The starting design is an 87-residue minibinder modelled against the omega subunit of bacterial RNA polymerase. All structures and binding effects described here are computed rather than measured, and they may be mistaken.

Target sequence: MARITIEDCLNRVPNRFKLVHMVAKRVRQIREGSEYLVSSPKNEDIVVALREIAAAKVFIKKEPDKE

Starting design: DDDDDEDLKLAKAFLKVMLEALEEVLEEAEDMDDREYRRVIRAIRVIRRMMRSSEETGEFDVEEFLEANDEVVSVIFGDEDLEIEIQ

In silico complex, binder last:
């Protein structure tokens, strides 16, 4: 069973400010009906989001809007 | 049992990240208006309350956590948009 630390999450993002933003976005997706991307023994959305980021399942997308 | 403790540790560590981000905003802000300042202070108080409550109960109020997280994002990023991609 893999252990996840906050440092695992921080290594996946440019900085801690982006981490906070990513978690907010991902948790909202989950509450709107998106499925979990990882197996979690707990169903707390915030912990799931952190685990997803640490597992490289969630990424910051480069700016897409140009039409 | 051990998985519960690890998830709680991860959630607490993330709350500390949010708190530290807000405290840095306060230290580095030079022209924060009164309304923004009050929002930051309120968010800090909510996060600290959640940390204390989690030590007593071993769990977090998810709705309160989401509200605090959204407030932190609003304070730090304003109207910047972040898009995420899922695999």
């Amino acid at each position: 069973m893999a252990r996840i630390t906050i440092e695992d999450c921080l290594n996946r993002v440019p900085n801690r400010f982006k981490l906070v933003h990513m978690v907010a976005k991902r948790v909202r997706q989950i509450r709107e009906g998106s499925e979990y991307l990882v197996s979690s023994p707990k169903n707390e959305d915030i912990v799931v989001a952190l685990r997803e980021i640490a597992a490289a399942k969630v990424f910051i997308k480069k700016e897409p809007d140009k039409e | 049992d051990d998985d519960d403790d690890e998830d709680l540790k991860l959630a607490k560590a993330f709350l500390k990240v949010m708190l530290e981000a807000l405290e840095e905003v306060l230290e580095e802000a030079e022209d924060m208006d009164d309304r923004e300042y009050r929002r930051v202070i309120r968010a800090i108080r909510v996060i600290r309350r959640m940390m204390r409550s989690s030590e007593e109960t071993g769990e977090f109020d998810v709705e309160e956590f989401l509200e605090a997280n959204d407030e932190v994002v609003s304070v730090i990023f304003g109207d910047e948009d972040l898009e995420i991609e899922i695999q």

The binder's first helix lays L10 and F14 against a hydrophobic target surface that includes I6, V20 and L50. Its third helix covers target F17, V20, H21 and I46, and its C-terminal strand and flanking residues form backbone hydrogen bonds with target K57, F59 and K61. Each mutant carries substitutions in the binder and is compared with the running best, initially this design.

It seems that D7N and E83D, when placed in the running best, are inconsequential for predicted binding. N7 stays against target V47 but gives up the salt bridge to target R51, while the shorter D83 keeps the backbone hydrogen bond to target K61. Neither substitution is retained.

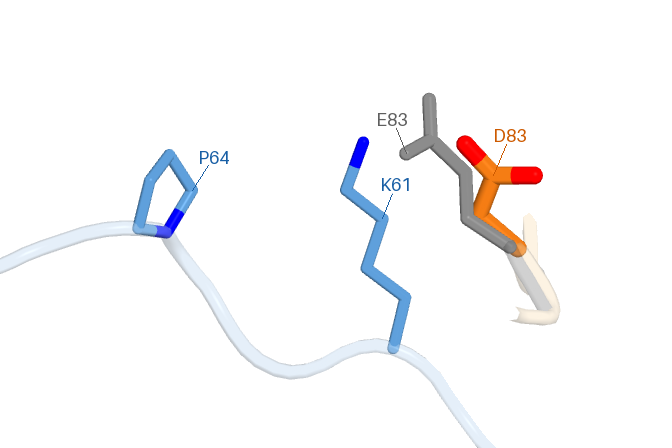
E83D beside target K61 and P64, with the old side chain in gray, the new one in orange and target residues in blue. Each close-up shows one of several predicted models, with close polar atoms joined by dashes; the text goes by what most predictions agree on, which may be fewer bonds.

When F14W and I76L are introduced, the modelled complex is weaker. F14, in the first helix, nestles among target I6, L19, V20, V23, I46 and L50; tryptophan loses I46, suggesting that the larger ring fits awkwardly. L76 meets target F17 as isoleucine does.

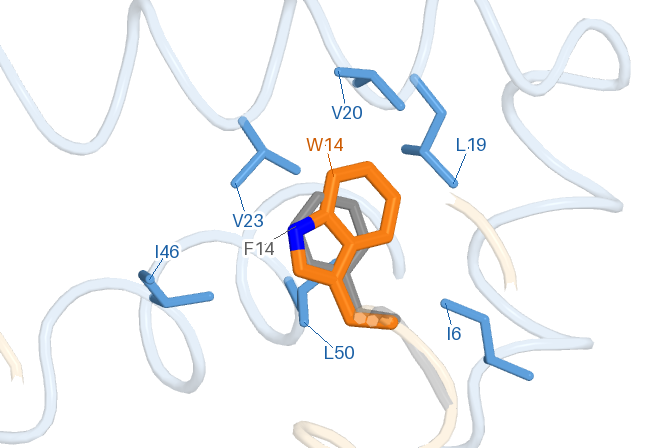
F14W among target I6, L19, V20, V23, I46 and L50.

If I84F and Q87Y were made, binding would probably be compromised. In the strand, F84 trades target Q29 for I60, and binder I86 loses target R26. The terminal Y87 keeps its backbone bond to target K57 but not the side-chain contact. Aromatic bulk may disturb how the strand lies.

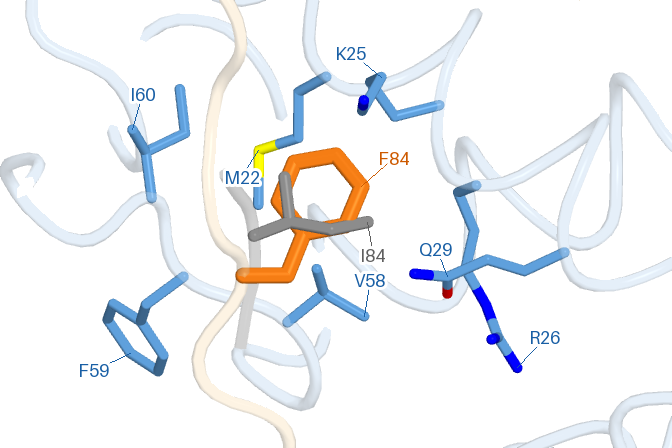
I84F with target M22, K25, R26, Q29, V58 and I60.

The V62F and E83D changes seem to help predicted binding. V62, in the third helix, only grazes target R31 and E44, whereas phenylalanine rests against target E44 and V47, plausibly covering surface that valine cannot reach. D83 preserves its contacts with target K61, and binder N69 gains a hydrogen bond to the backbone of target V20. The individual contributions are not isolated, and both substitutions enter the running best.

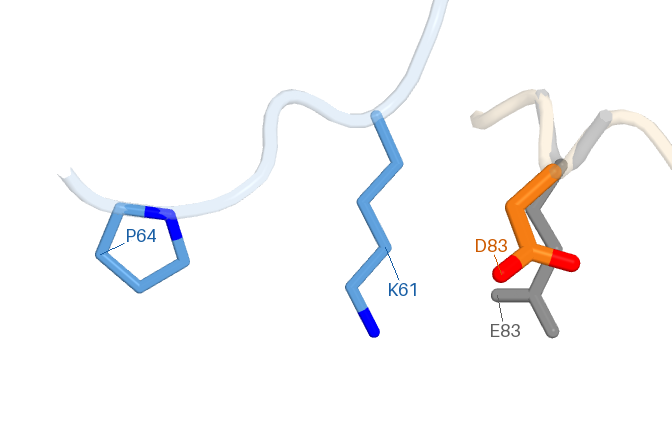
E83D next to target K61 and P64.

The E63D/L66E variant is predicted to bind about as well as the running best. D63 loses the salt bridge to target R31, but E66 forms one and still touches target V27 and I46. This exchange within the third helix may balance out, although it puts a negative charge near target D45.

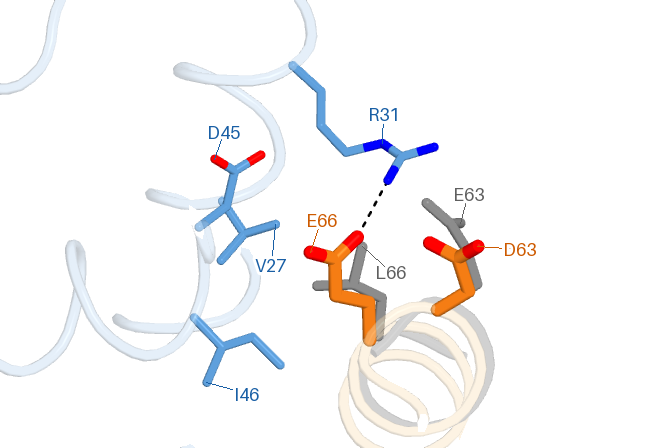
L66E and E63D near target V27, R31, D45 and I46.

In the model, N69V and E85W seem inconsequential for binding. V69 still touches target A24 but cannot hydrogen-bond to the backbone of target V20. W85 keeps the strand pairing and adds side-chain contact with target F59. Either both effects are small or they cancel.

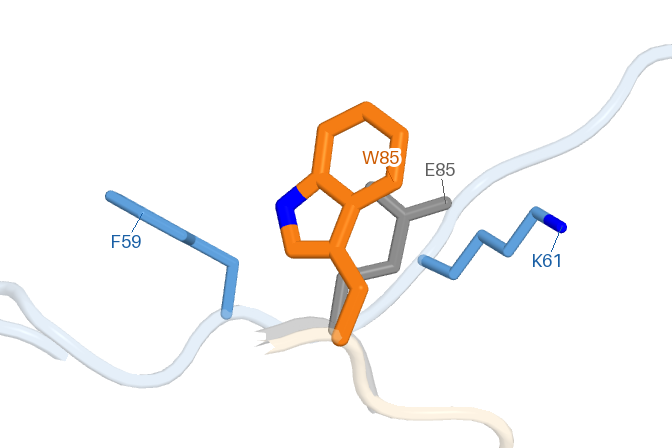
E85W beside target F59 and K61.

When L10A and I76V are introduced, the predicted complex is weaker. L10 spans target I4, T5, I6 and L50, but alanine reaches only I4. V76 no longer holds steadily against target F17. Both substitutions shorten hydrophobic side chains, and the surface left uncovered probably explains the loss.

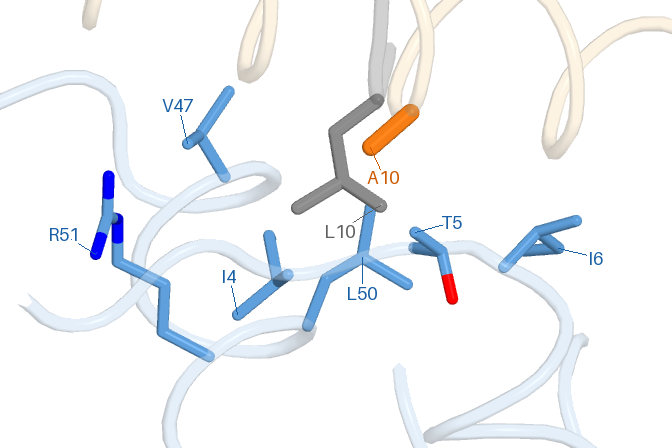
L10A with target I4, T5, I6 and L50.

If D3Y and I86S were made, binding would probably be untouched. Near the binder's N-terminus, Y3 shifts from target P41 to K42. In the strand, S86 keeps target L37 and loses R26. Tolerance of such different side chains suggests that both positions are peripheral.

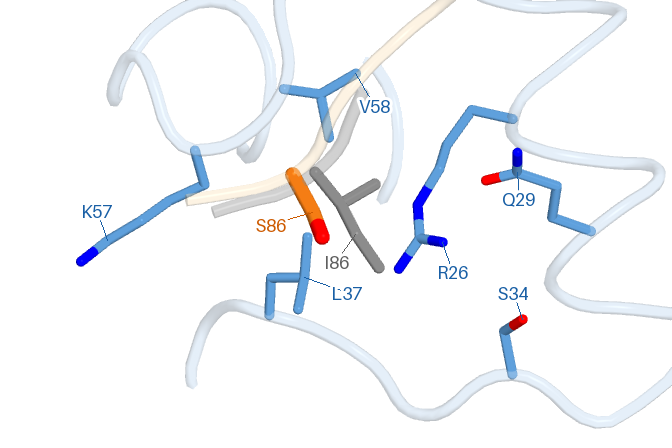
I86S near target R26 and L37.

The E6Y and E63P changes seem to do nothing to predicted binding. Y6 replaces a salt bridge to target R3 with contact along target R3 and I4. P63 drops the salt bridge to target R31 with no replacement, so these charge pairs appear to contribute little.

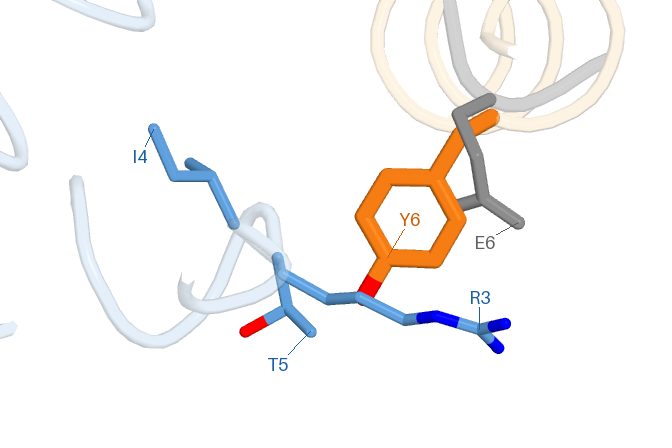
E6Y beside target R3, I4 and T5.

The V17E/I86V variant is predicted to bind the target worse. V17, in the first helix, lies against target I6 and R16. Glutamate forms a salt bridge with that arginine but also brings charge up to the hydrophobic isoleucine, which may cost more than the bridge returns. V86 keeps target R26 and L37.

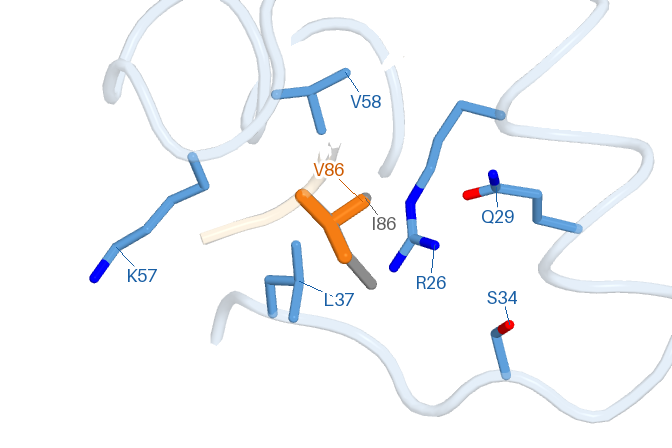
I86V with target R26, Q29 and L37.

D4M and I86V, placed in the running best, seem inconsequential for predicted binding. M4 loses the salt bridge to target K42 and finds no stable partner, while V86 again preserves its contacts. Since I86V is tolerated here, V17E is the likelier cause of the preceding loss.

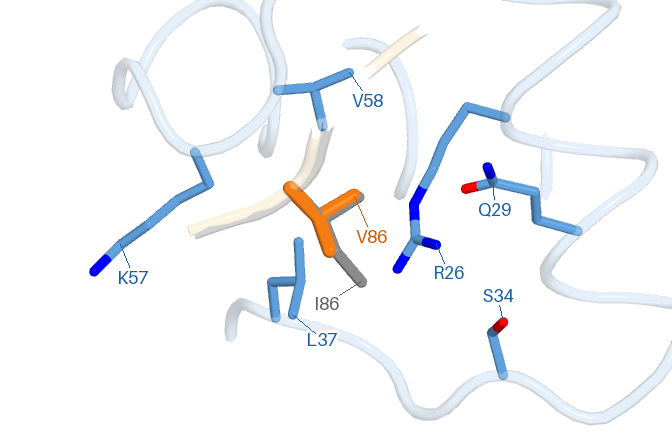
I86V near target R26, L37 and V58.

When F14W and F62Y are introduced, the modelled complex is much weaker. W14 again loses target I46, which Y62 now touches along with target E44 and V47. Both mutants containing W14 do poorly, consistent with a pocket sized for phenylalanine, although the tyrosine hydroxyl may add a penalty of its own.

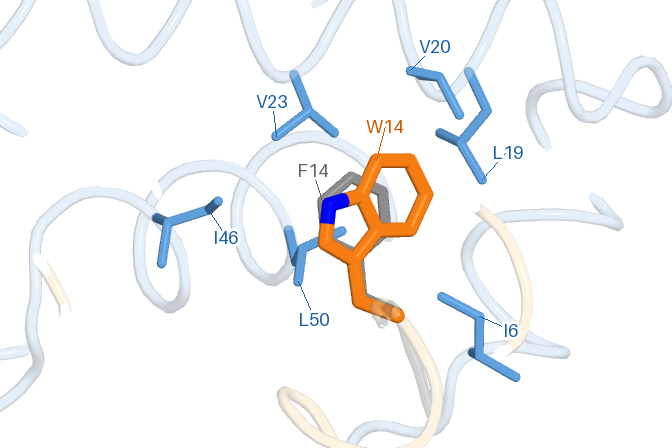
F14W surrounded by target I6, L19, V20, V23, I46 and L50.

If L10Y and V73I were made, binding would probably be severely compromised. Y10 hydrogen-bonds to the backbone of target I4 and reaches target V47 and R51, but leaves target I6. Binder D3, D4 and E6 also lose contacts, suggesting that the ring displaces the start of the helix. I73 keeps target V20 and H21.

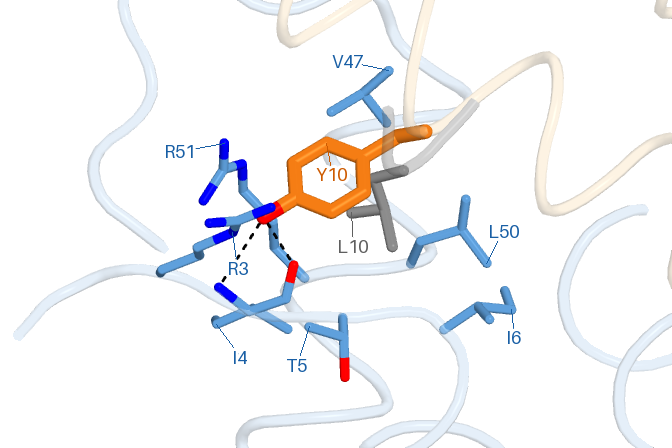
L10Y with target I4, T5, I6, V47, L50 and R51.

The F65L and L82F changes seem to hurt predicted binding. L65 still touches target I46. In the loop before the strand, F82 keeps the leucine's partners and adds target K18 and a backbone hydrogen bond to target K25. These local contacts do not explain the decline, though elsewhere binder V17 loses target I6 and binder E24 loses target F17.

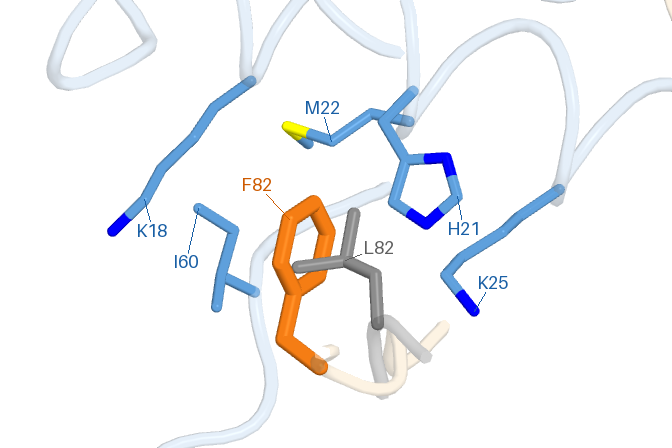
L82F among target K18, H21, M22, K25 and I60.

The F14I/M18Q variant is predicted to bind far worse. I14 reaches neither target V23 nor I46, and Q18 sets a polar amide against target V20 in place of methionine. An underfilled pocket and polarity on a hydrophobic surface could each contribute.

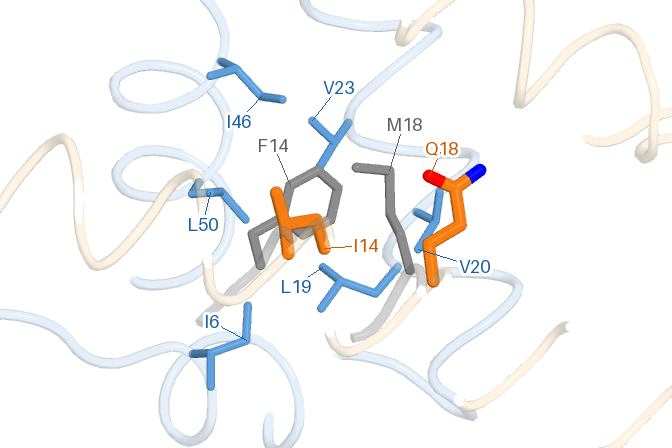
F14I and M18Q with target I6, L19, V20, V23, I46 and L50.

It seems that D7Q and E24Q, when placed in the running best, favor predicted binding. Q7 gives up the salt bridge to target R51, keeps target V47, and gains target N43 and a hydrogen bond to the backbone of target E44. Asparagine makes neither new contact here, so glutamine's extra length may matter. Further along the first helix, Q24 swaps a salt bridge with target R16 for a hydrogen bond and stays against target F17. Neither substitution is tested alone, and both join V62F and E83D in the running best.

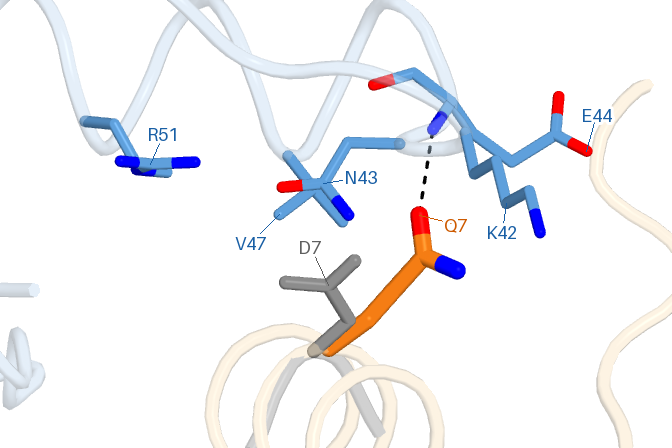
D7Q near target N43, E44, V47 and R51.

When E20F and N69H are introduced, the predicted complex is about as tight. F20 lies along target R16 as the glutamate does. H69 preserves the hydrogen bond to the backbone of target V20 and adds target V23, but binder Q24 loses its bond to target R16, perhaps offsetting any gain.

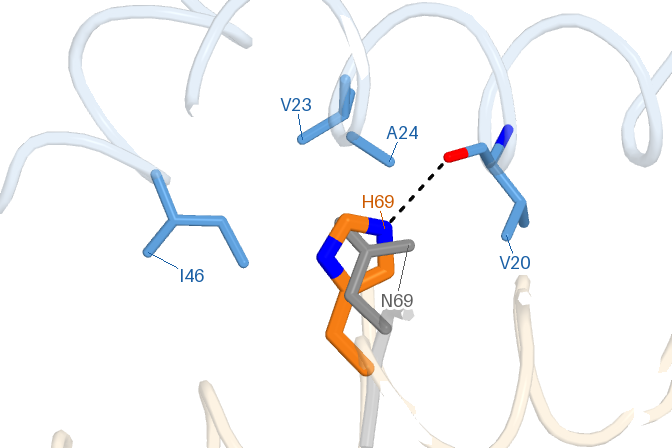
N69H beside target V20, V23, A24 and I46.

If L10F and I86M were made, binding would probably be compromised. F10 retains all of the leucine's partners and adds target C9 and R51, while M86 trades target R26 for Q29. Lost contact is therefore a poor explanation. Since position 86 tolerates serine and valine, crowding at position 10 is plausible but unproven.

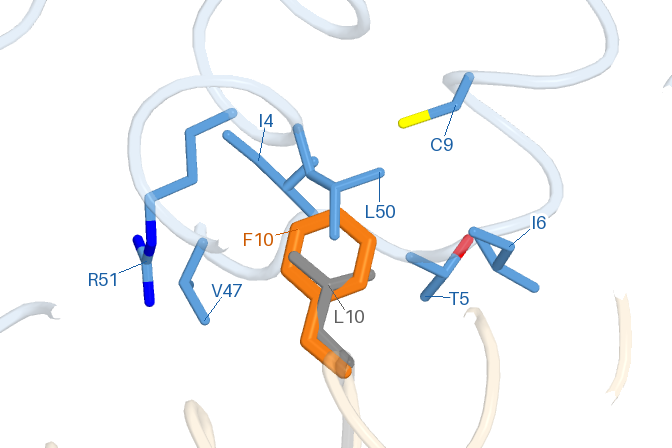
L10F with target I4, T5, I6, C9, L50 and R51.

The V72Y and E80H changes seem to hurt predicted binding greatly. Y72 touches target V20 as valine does, and loop residue 80 only brushes target H21 in either form. Binder N69 loses its hydrogen bond to the backbone of target V20, hinting that tyrosine shifts the third helix, but the contacts do not account for so large a drop.

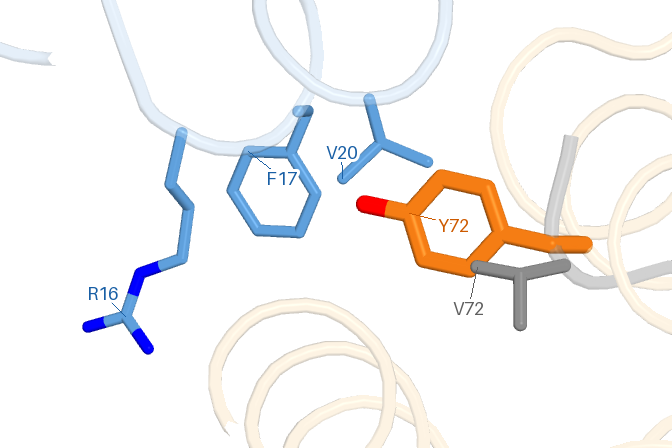
V72Y near target R16, F17 and V20.

The best design overall carries D7Q, E24Q, V62F and E83D. It is predicted to bind far better than the starting design, and its interface is modelled with confidence.

Final design: DDDDDEQLKLAKAFLKVMLEALEQVLEEAEDMDDREYRRVIRAIRVIRRMMRSSEETGEFDFEEFLEANDEVVSVIFGDEDLDIEIQ

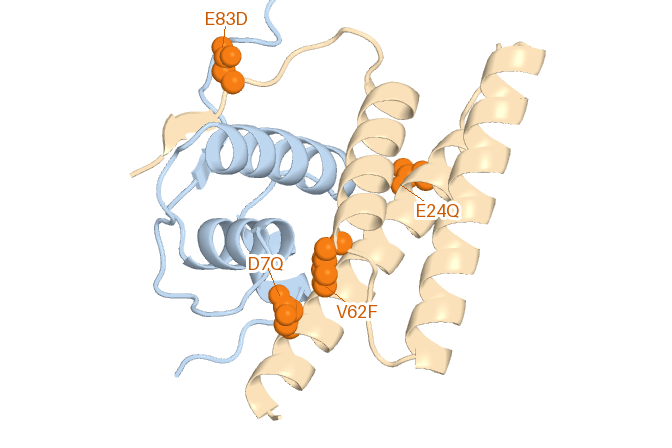
The final complex, with the target in pale blue, the binder in pale orange and the side chains that differ from the start as orange spheres.

For this target, the predictions favor closely fitted hydrophobic side chains at the center of the interface, with the caveat that substitutions are assessed in pairs. Binder position 14 does best with phenylalanine, reaching from target I6 to V23 and I46, and position 10 with leucine against target I6 and L50. Binder V17, M18, F65, V72, V73 and I76 complete the nonpolar cover over target I6, F17, V20 and I46. The improved designs add phenylalanine at 62, near target E44, and glutamines at 7 and 24 that hydrogen-bond to the backbone of target E44 and to target R16. They also preserve the backbone pairing with target K57, F59 and K61, with binder L82 and I84 alongside.

Salt bridges from binder positions 4, 6, 7 and 63 appear dispensable, and positions 3 and 86 accept varied side chains. The predictions disfavor mutants that shrink or enlarge residues 10 and 14, introduce charge or polarity at 17 or 18, or put aromatic rings at 72, 82 or 84, even when new contacts form.